Side-chain replacements in a nanobody directed at a bacterial DUF493 domain-containing protein

The target, a bacterial DUF493 domain-containing protein, has the sequence: MDFTKLQNLLDEQVNWPEHYQFKFVVKSEKKMQVLELLDEHHVSEKLSRNGKYTSITSKKLLHSSDEVIQVYEKMSKIEGVISL

The starting nanobody, numbered sequentially along its chain, is: DVQLVESGGGLVQPGGSLRLSCAYSGSTFIPNRVDWYRQAPGKERELVAGILYNEVVNADSTNYADSVKGRFTISRDSAKNTVYLQMNSLKPEDTAVYYCNALLVVGDVFYEYWGQGTQVTVSS

All structures and judgments of binding here come from computation, not from experiment.

The first design replaces the nanobody's D35→M in CDR1, where the aspartate only grazes target K27 and Y53. The modelled interface deteriorates. Methionine finds no stable partner, and nanobody E112 trades its hydrogen bond to target N50 for one to Y53. The likely cost is the removal of a negative charge near a target lysine. The starting sequence remains the parent, the best design so far and the basis for the next.

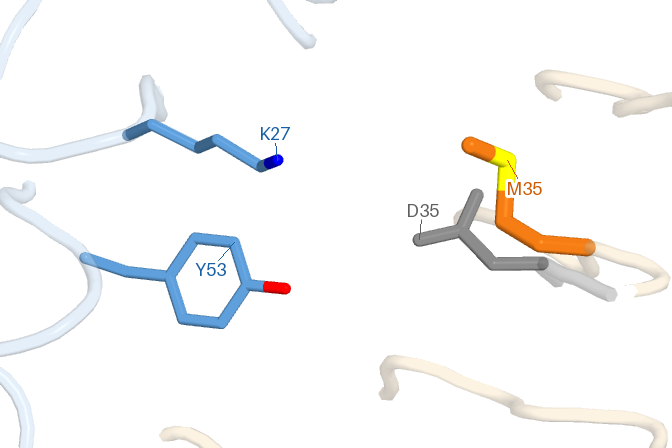
D35→M beside target K27 and Y53, with the old side chain in gray, the new one in orange and target residues in blue. Dashes in these pictures mark polar contacts in a single prediction; the text follows the consensus of the predictions, so the two can differ.

In CDR2, V57 rests against target M1 and F3, and the next replacement is V57→F. This design ranks far higher and becomes the parent. The ring keeps both contacts and extends to target L6 and Y72, while nanobody N54 and V56 gain hydrogen bonds to the backbone of target S83. Phenylalanine probably fills a hydrophobic patch that valine is too short to cover.

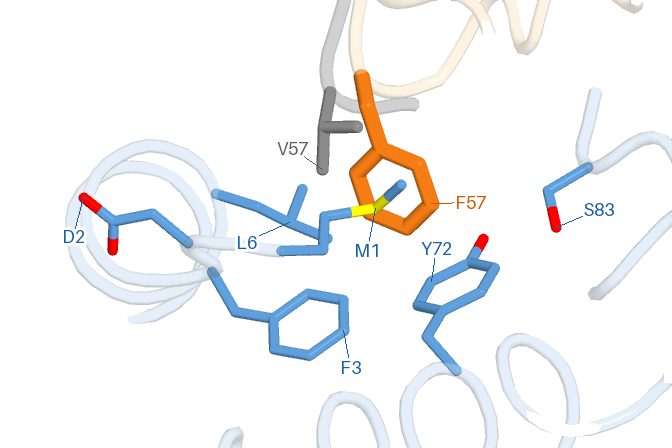
V57→F among target M1, D2, F3, L6, Y72 and S83.

D108→E lengthens a CDR3 side chain that forms a salt bridge with target K23 and leans on K46. The replacement is predicted to be tolerated, with no real gain, so the parent stays. Glutamate keeps the bridge but loses the K46 contact. Here the charge seems to matter more than the length.

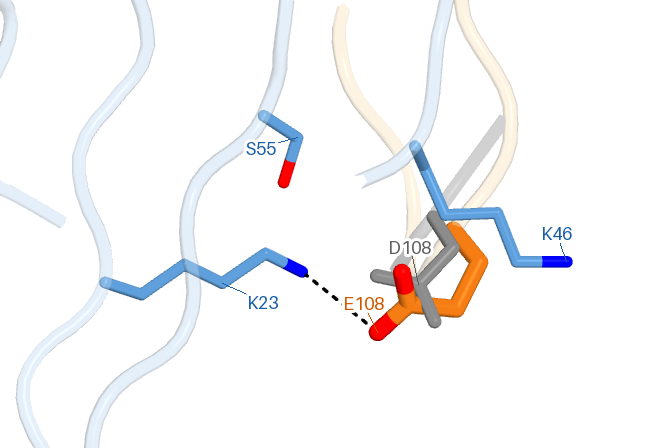
D108→E with target K23, K46 and S55.

D35→Y revisits a CDR1 position whose aspartate, in the current parent, forms a salt bridge with target K27. The design ranks far lower and is set aside. The nanobody shifts, the tyrosine merely brushes target G80, and nanobody Y37 and L52 lose their contacts with target K52 and I82, respectively. As with methionine, the charge is gone, and the bulky ring may also be hard to accommodate.

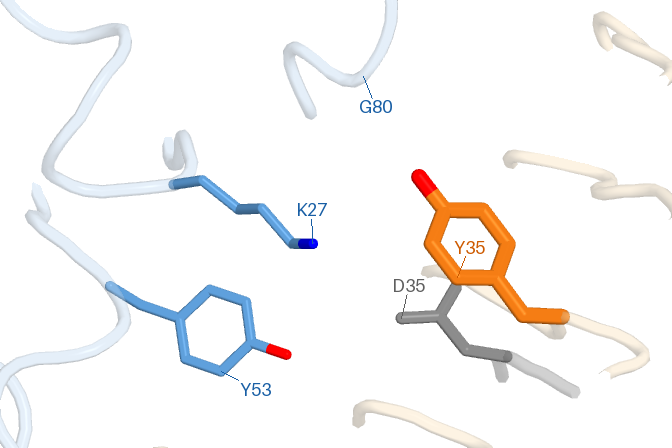
D35→Y with target K27, Y53 and G80.

The CDR2 residue L52 lies against target G80 and I82. With L52→I, the modelled interface is essentially unchanged, and the parent is retained. Isoleucine touches the same residues, which suggests that this stretch of target loop accepts either branching pattern.

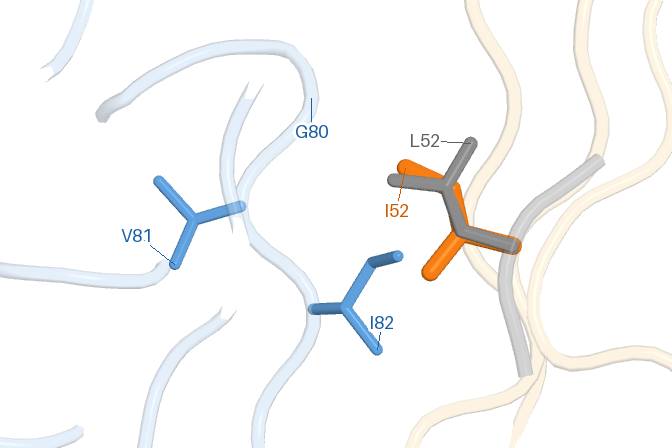
L52→I next to target G80, V81 and I82.

Two CDR3 replacements come together in G107→D and F110→H. The glycine backbone hydrogen-bonds to target K23, and the phenylalanine spreads over target V25, L47, S48, Y53, T54 and S55. The design ranks about level with the parent and is not adopted. D107 has no lasting contact, while H110 touches S48 and hydrogen-bonds to S55. That polar bond may offset some lost packing, although the two replacements cannot be judged separately.

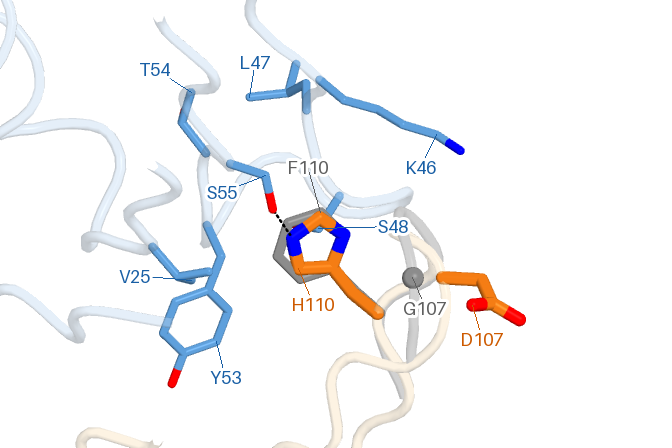
F110→H and G107→D, with target V25, K46, L47, S48, Y53, T54 and S55.

L103→G removes a CDR3 side chain that sits against target Y53. This is predicted to be severely damaging, and the parent stands. Glycine makes no persistent contact. Nanobody D108 and V105 gain interactions, but Y37 and N54 lose their hydrogen bonds to the target. Removing the leucine probably leaves a gap beside the tyrosine and may loosen the CDR3 loop.

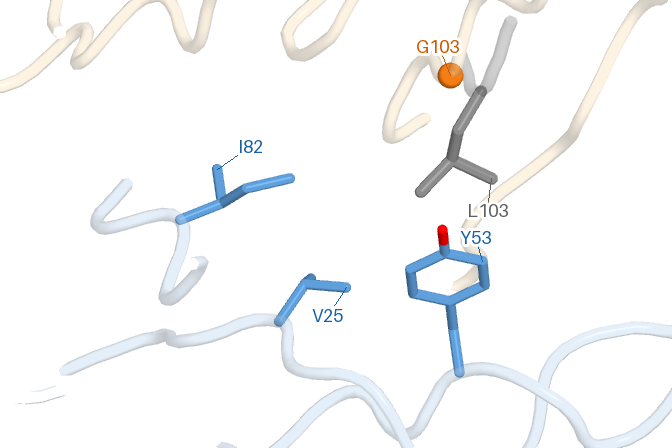
L103→G with target V25, Y53 and I82.

The next design combines N54→K, L103→V and E112→D. In the parent, N54 hydrogen-bonds to the backbone of target S83, L103 contacts target Y53, and E112 makes a hydrogen bond to target N50 and a salt bridge with K52. The modelled interface deteriorates sharply, so none is kept. In a shifted pose, K54 bonds to the backbone of target L84, while V103 and D112 only skim target I82 and Y53, respectively. The shorter side chains may fall short of their old partners, but no single replacement can be blamed.

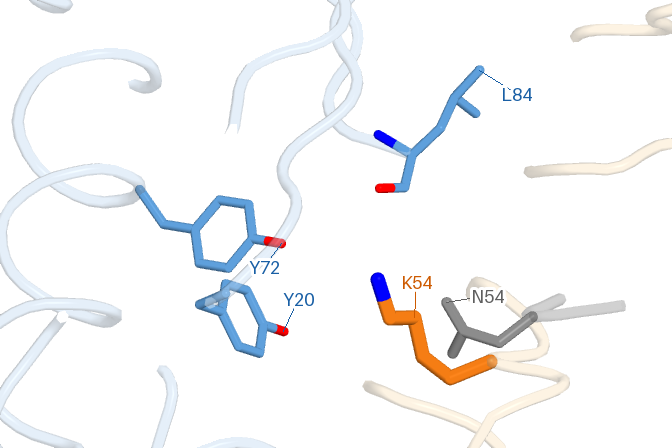
N54→K with target Y20, Y72 and L84, the parent superimposed on the variant's pose.

R33→T is paired with E112→R. The CDR1 arginine touches target Y53 and lies near the similarly charged K27, while the CDR3 glutamate engages target N50 and K52. The design ranks far below the parent and is dropped. No reliable binding arrangement emerges, so there are no new contacts to interpret. Turning the attraction to K52 into a repulsion is a plausible cause, though the threonine may contribute.

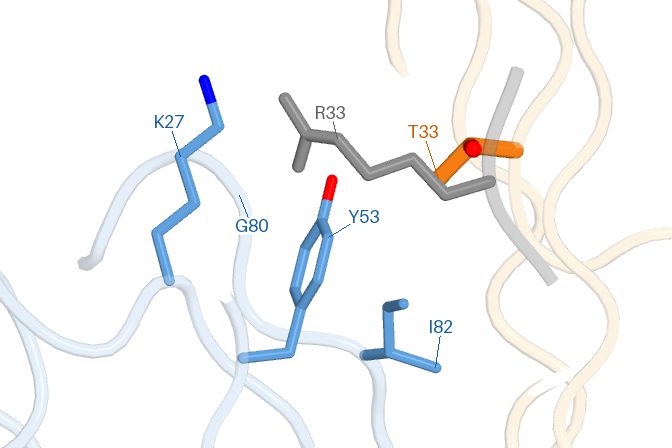
R33→T with target K27, Y53, G80 and I82.

L103→Y puts an aromatic ring in place of the leucine that meets target Y53. The replacement is predicted to be strongly damaging and is not carried forward. The nanobody adopts a different pose, with Y103 against target G80 and I82. Taken with the glycine result, this suggests a space suited to a medium-sized aliphatic side chain.

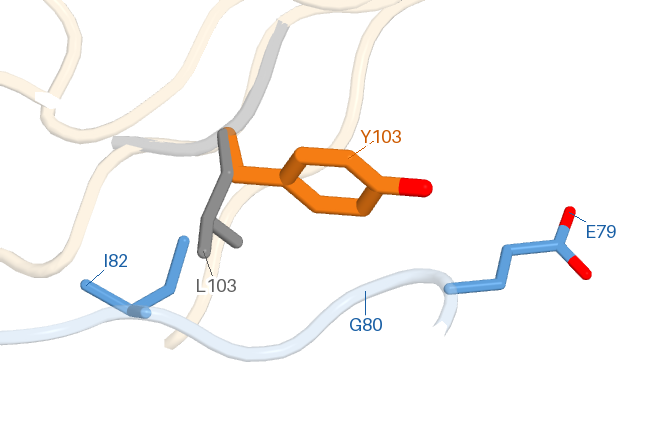
L103→Y with target E79, G80 and I82, the parent overlaid on the variant's pose.

Another design brings together L52→I, N54→H and D108→E. The leucine contacts target G80 and I82, the asparagine bonds to the backbone of target S83, and the aspartate engages target K23 and K46. The modelled interface improves, and all three enter the new parent. I52 and E108 keep the old contacts, while H54 preserves the hydrogen bond and also rests against target M1 and S83. Because the other two replacements were neutral alone, histidine is the likeliest source of the gain, although it is not tested by itself.

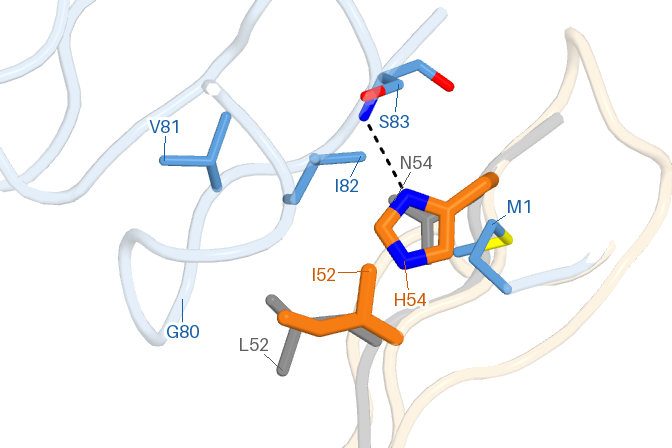
N54→H and L52→I with target M1, G80, V81, I82 and S83.

R33→K exchanges one basic residue for another in CDR1, where the arginine sits close to target K27. The ranking hardly moves, and the parent keeps its arginine. Lysine touches target I82, while nanobody E108 loses contact with target K46. The swap retains a positive charge, so it says little about whether one is useful here.

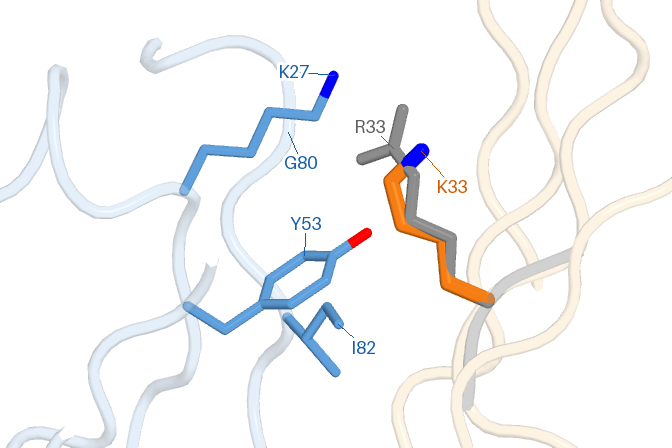
R33→K with target K27, Y53, G80 and I82.

H54→N and F57→V restore two starting residues in CDR2. The histidine contacts target M1 and S83, and the phenylalanine covers target M1, F3, L6, Y72 and S83. This design ranks lower, and the parent is kept. N54 still bonds to the S83 backbone and touches M1, but V57 reaches only M1 and F3. Reduced hydrophobic coverage fits the earlier result at position 57, though the share due to position 54 is unknown.

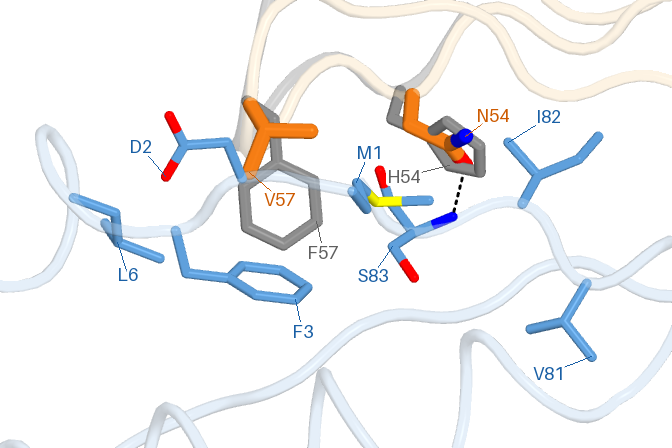
F57→V and H54→N with target M1, D2, F3, L6, V81, I82 and S83.

H54→I alone replaces the histidine that lies against target M1 and S83 and hydrogen-bonds to the latter's backbone. The modelled interface deteriorates greatly, so histidine stays. Isoleucine still touches S83 but loses both the bond and the M1 contact. Asparagine and histidine each supply that bond, so a suitably placed polar group appears important here.

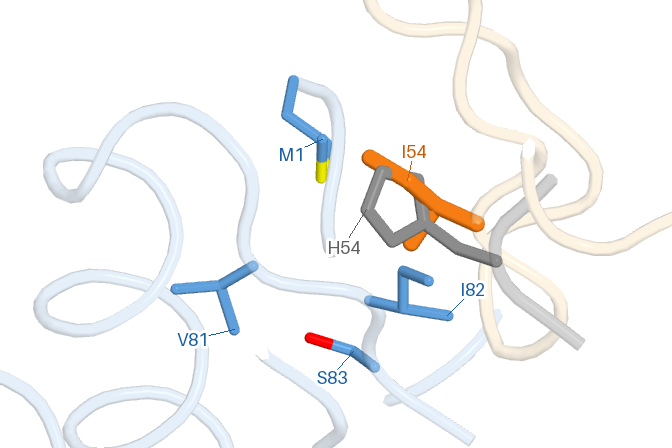
H54→I with target M1, V81, I82 and S83.

E55→A and E108→D shorten two acidic residues. E55 in CDR2 pairs backbone to backbone with target S83 and touches L84, while E108 forms a salt bridge with target K23 and contacts K46. The pair is predicted to be tolerated but brings no advantage, leaving the parent as it is. A55 gives up the L84 contact but keeps the backbone bond, which needs no particular side chain. D108 bridges both lysines, again suggesting that either acid serves.

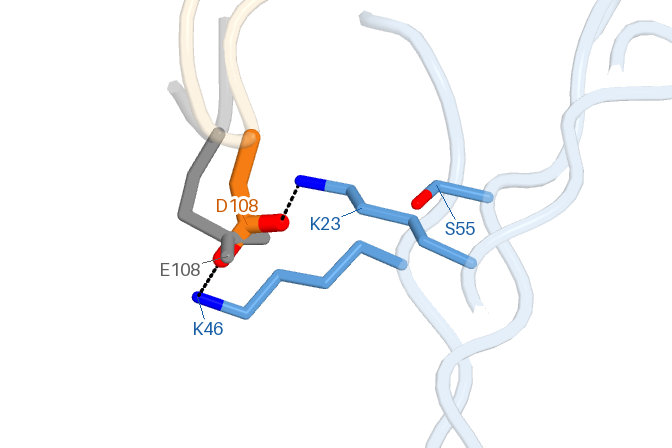
E108→D with target K23, K46 and S55.

I52→Q, N101→Q and L103→V are made together. I52 contacts target G80 and I82, N101 in CDR3 lightly touches target K52 and Y53, and L103 rests on Y53. The combination is predicted to be damaging and is discarded. Q52 and V103 keep the same partners, and Q101 still grazes Y53. Elsewhere, nanobody E112 loses its salt bridge with target K52, N32 leaves target I82, and E108 switches its bridge from target K23 to K46. These indirect changes may explain the decline, but cannot be traced to one replacement.

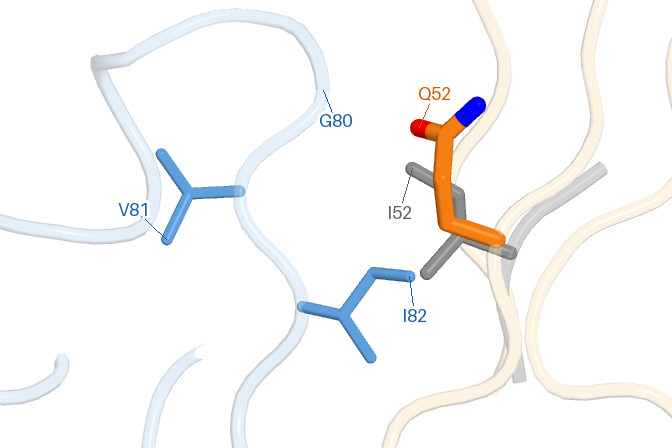
I52→Q with target G80, V81 and I82.

R33→L accompanies F110→M. The arginine lies near the positive charge of target K27, and the phenylalanine covers target V25, S48, Y53 and S55. Together the replacements are predicted to be advantageous, and this design becomes the parent. L33 nestles against target Y53 and I82, and M110 lies along target V25, L47, S48 and S55. Nanobody N101 gains a hydrogen bond to target Y53, and E108 a salt bridge with target K46. Exchanging charge repulsion for hydrophobic contact could explain the gain, as could the fit of the flexible methionine; neither is tested alone.

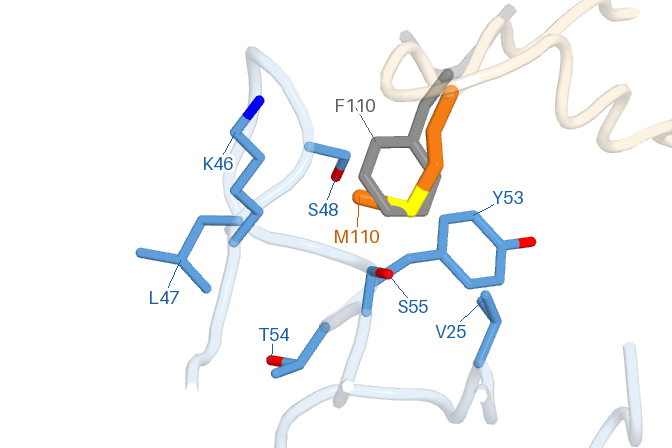
F110→M with target V25, K46, L47, S48, Y53, T54 and S55.

L33→F, D35→S and F57→L alter CDR1 and CDR2 together. L33 contacts target Y53 and I82, D35 forms the salt bridge with target K27, and F57 covers target M1, F3, L6 and Y72. The design ranks far lower, and the parent is retained. The model cannot place this nanobody with confidence. Losing the aspartate and shrinking residue 57 both echo earlier setbacks, and F33 might crowd its site, but these remain conjectures.

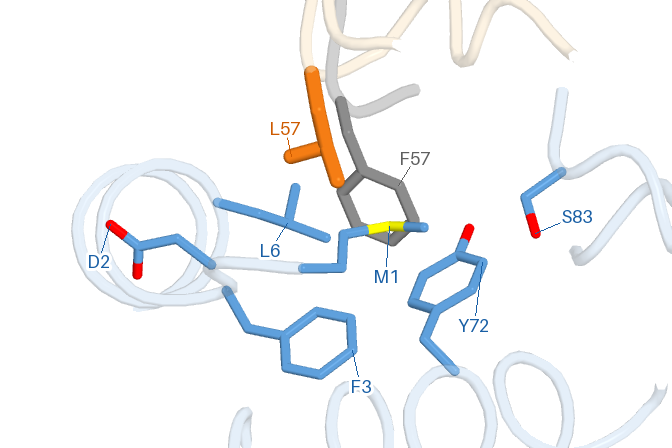
F57→L with target M1, D2, F3, L6, Y72 and S83, the variant superimposed on the parent's pose.

The best design overall therefore carries R33→L, L52→I, N54→H, V57→F, D108→E and F110→M. It ranks far higher than the starting nanobody, and its interface is predicted with confidence.

Its sequence is: DVQLVESGGGLVQPGGSLRLSCAYSGSTFIPNLVDWYRQAPGKERELVAGIIYHEVFNADSTNYADSVKGRFTISRDSAKNTVYLQMNSLKPEDTAVYYCNALLVVGEVMYEYWGQGTQVTVSS

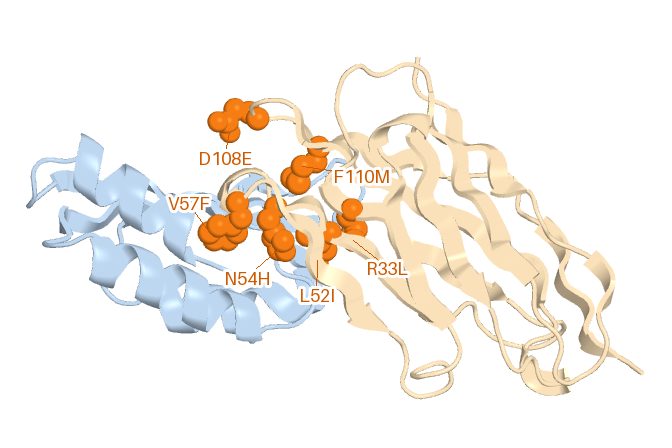
The whole final complex, with the target in pale blue, the nanobody in pale orange and the side chains that differ from the start as orange spheres.

Against this target, the predictions favor hydrophobic contacts supported by well-placed acidic and polar groups. At nanobody position 57, phenylalanine covers the patch formed by target M1, F3, L6 and Y72. Position 54 favors a side chain that hydrogen-bonds to the backbone of target S83, with histidine in the best design. Leucine at 103 suits target Y53, and leucine or isoleucine at 52 suits target G80 and I82. Leucine at 33 and methionine at 110 are favored as a pair, although position 110 appears fairly permissive.

The target's lysines are best met by acids: nanobody D35 for K27, either aspartate or glutamate at 108 for K23 and K46, and, on less direct evidence, E112 for K52. The predictions argue against removing the acid at 35, putting isoleucine at 54, or placing glycine or tyrosine at 103. Combinations that shrink residue 57, or that shorten residue 112 or reverse its charge, also rank lower and are best avoided.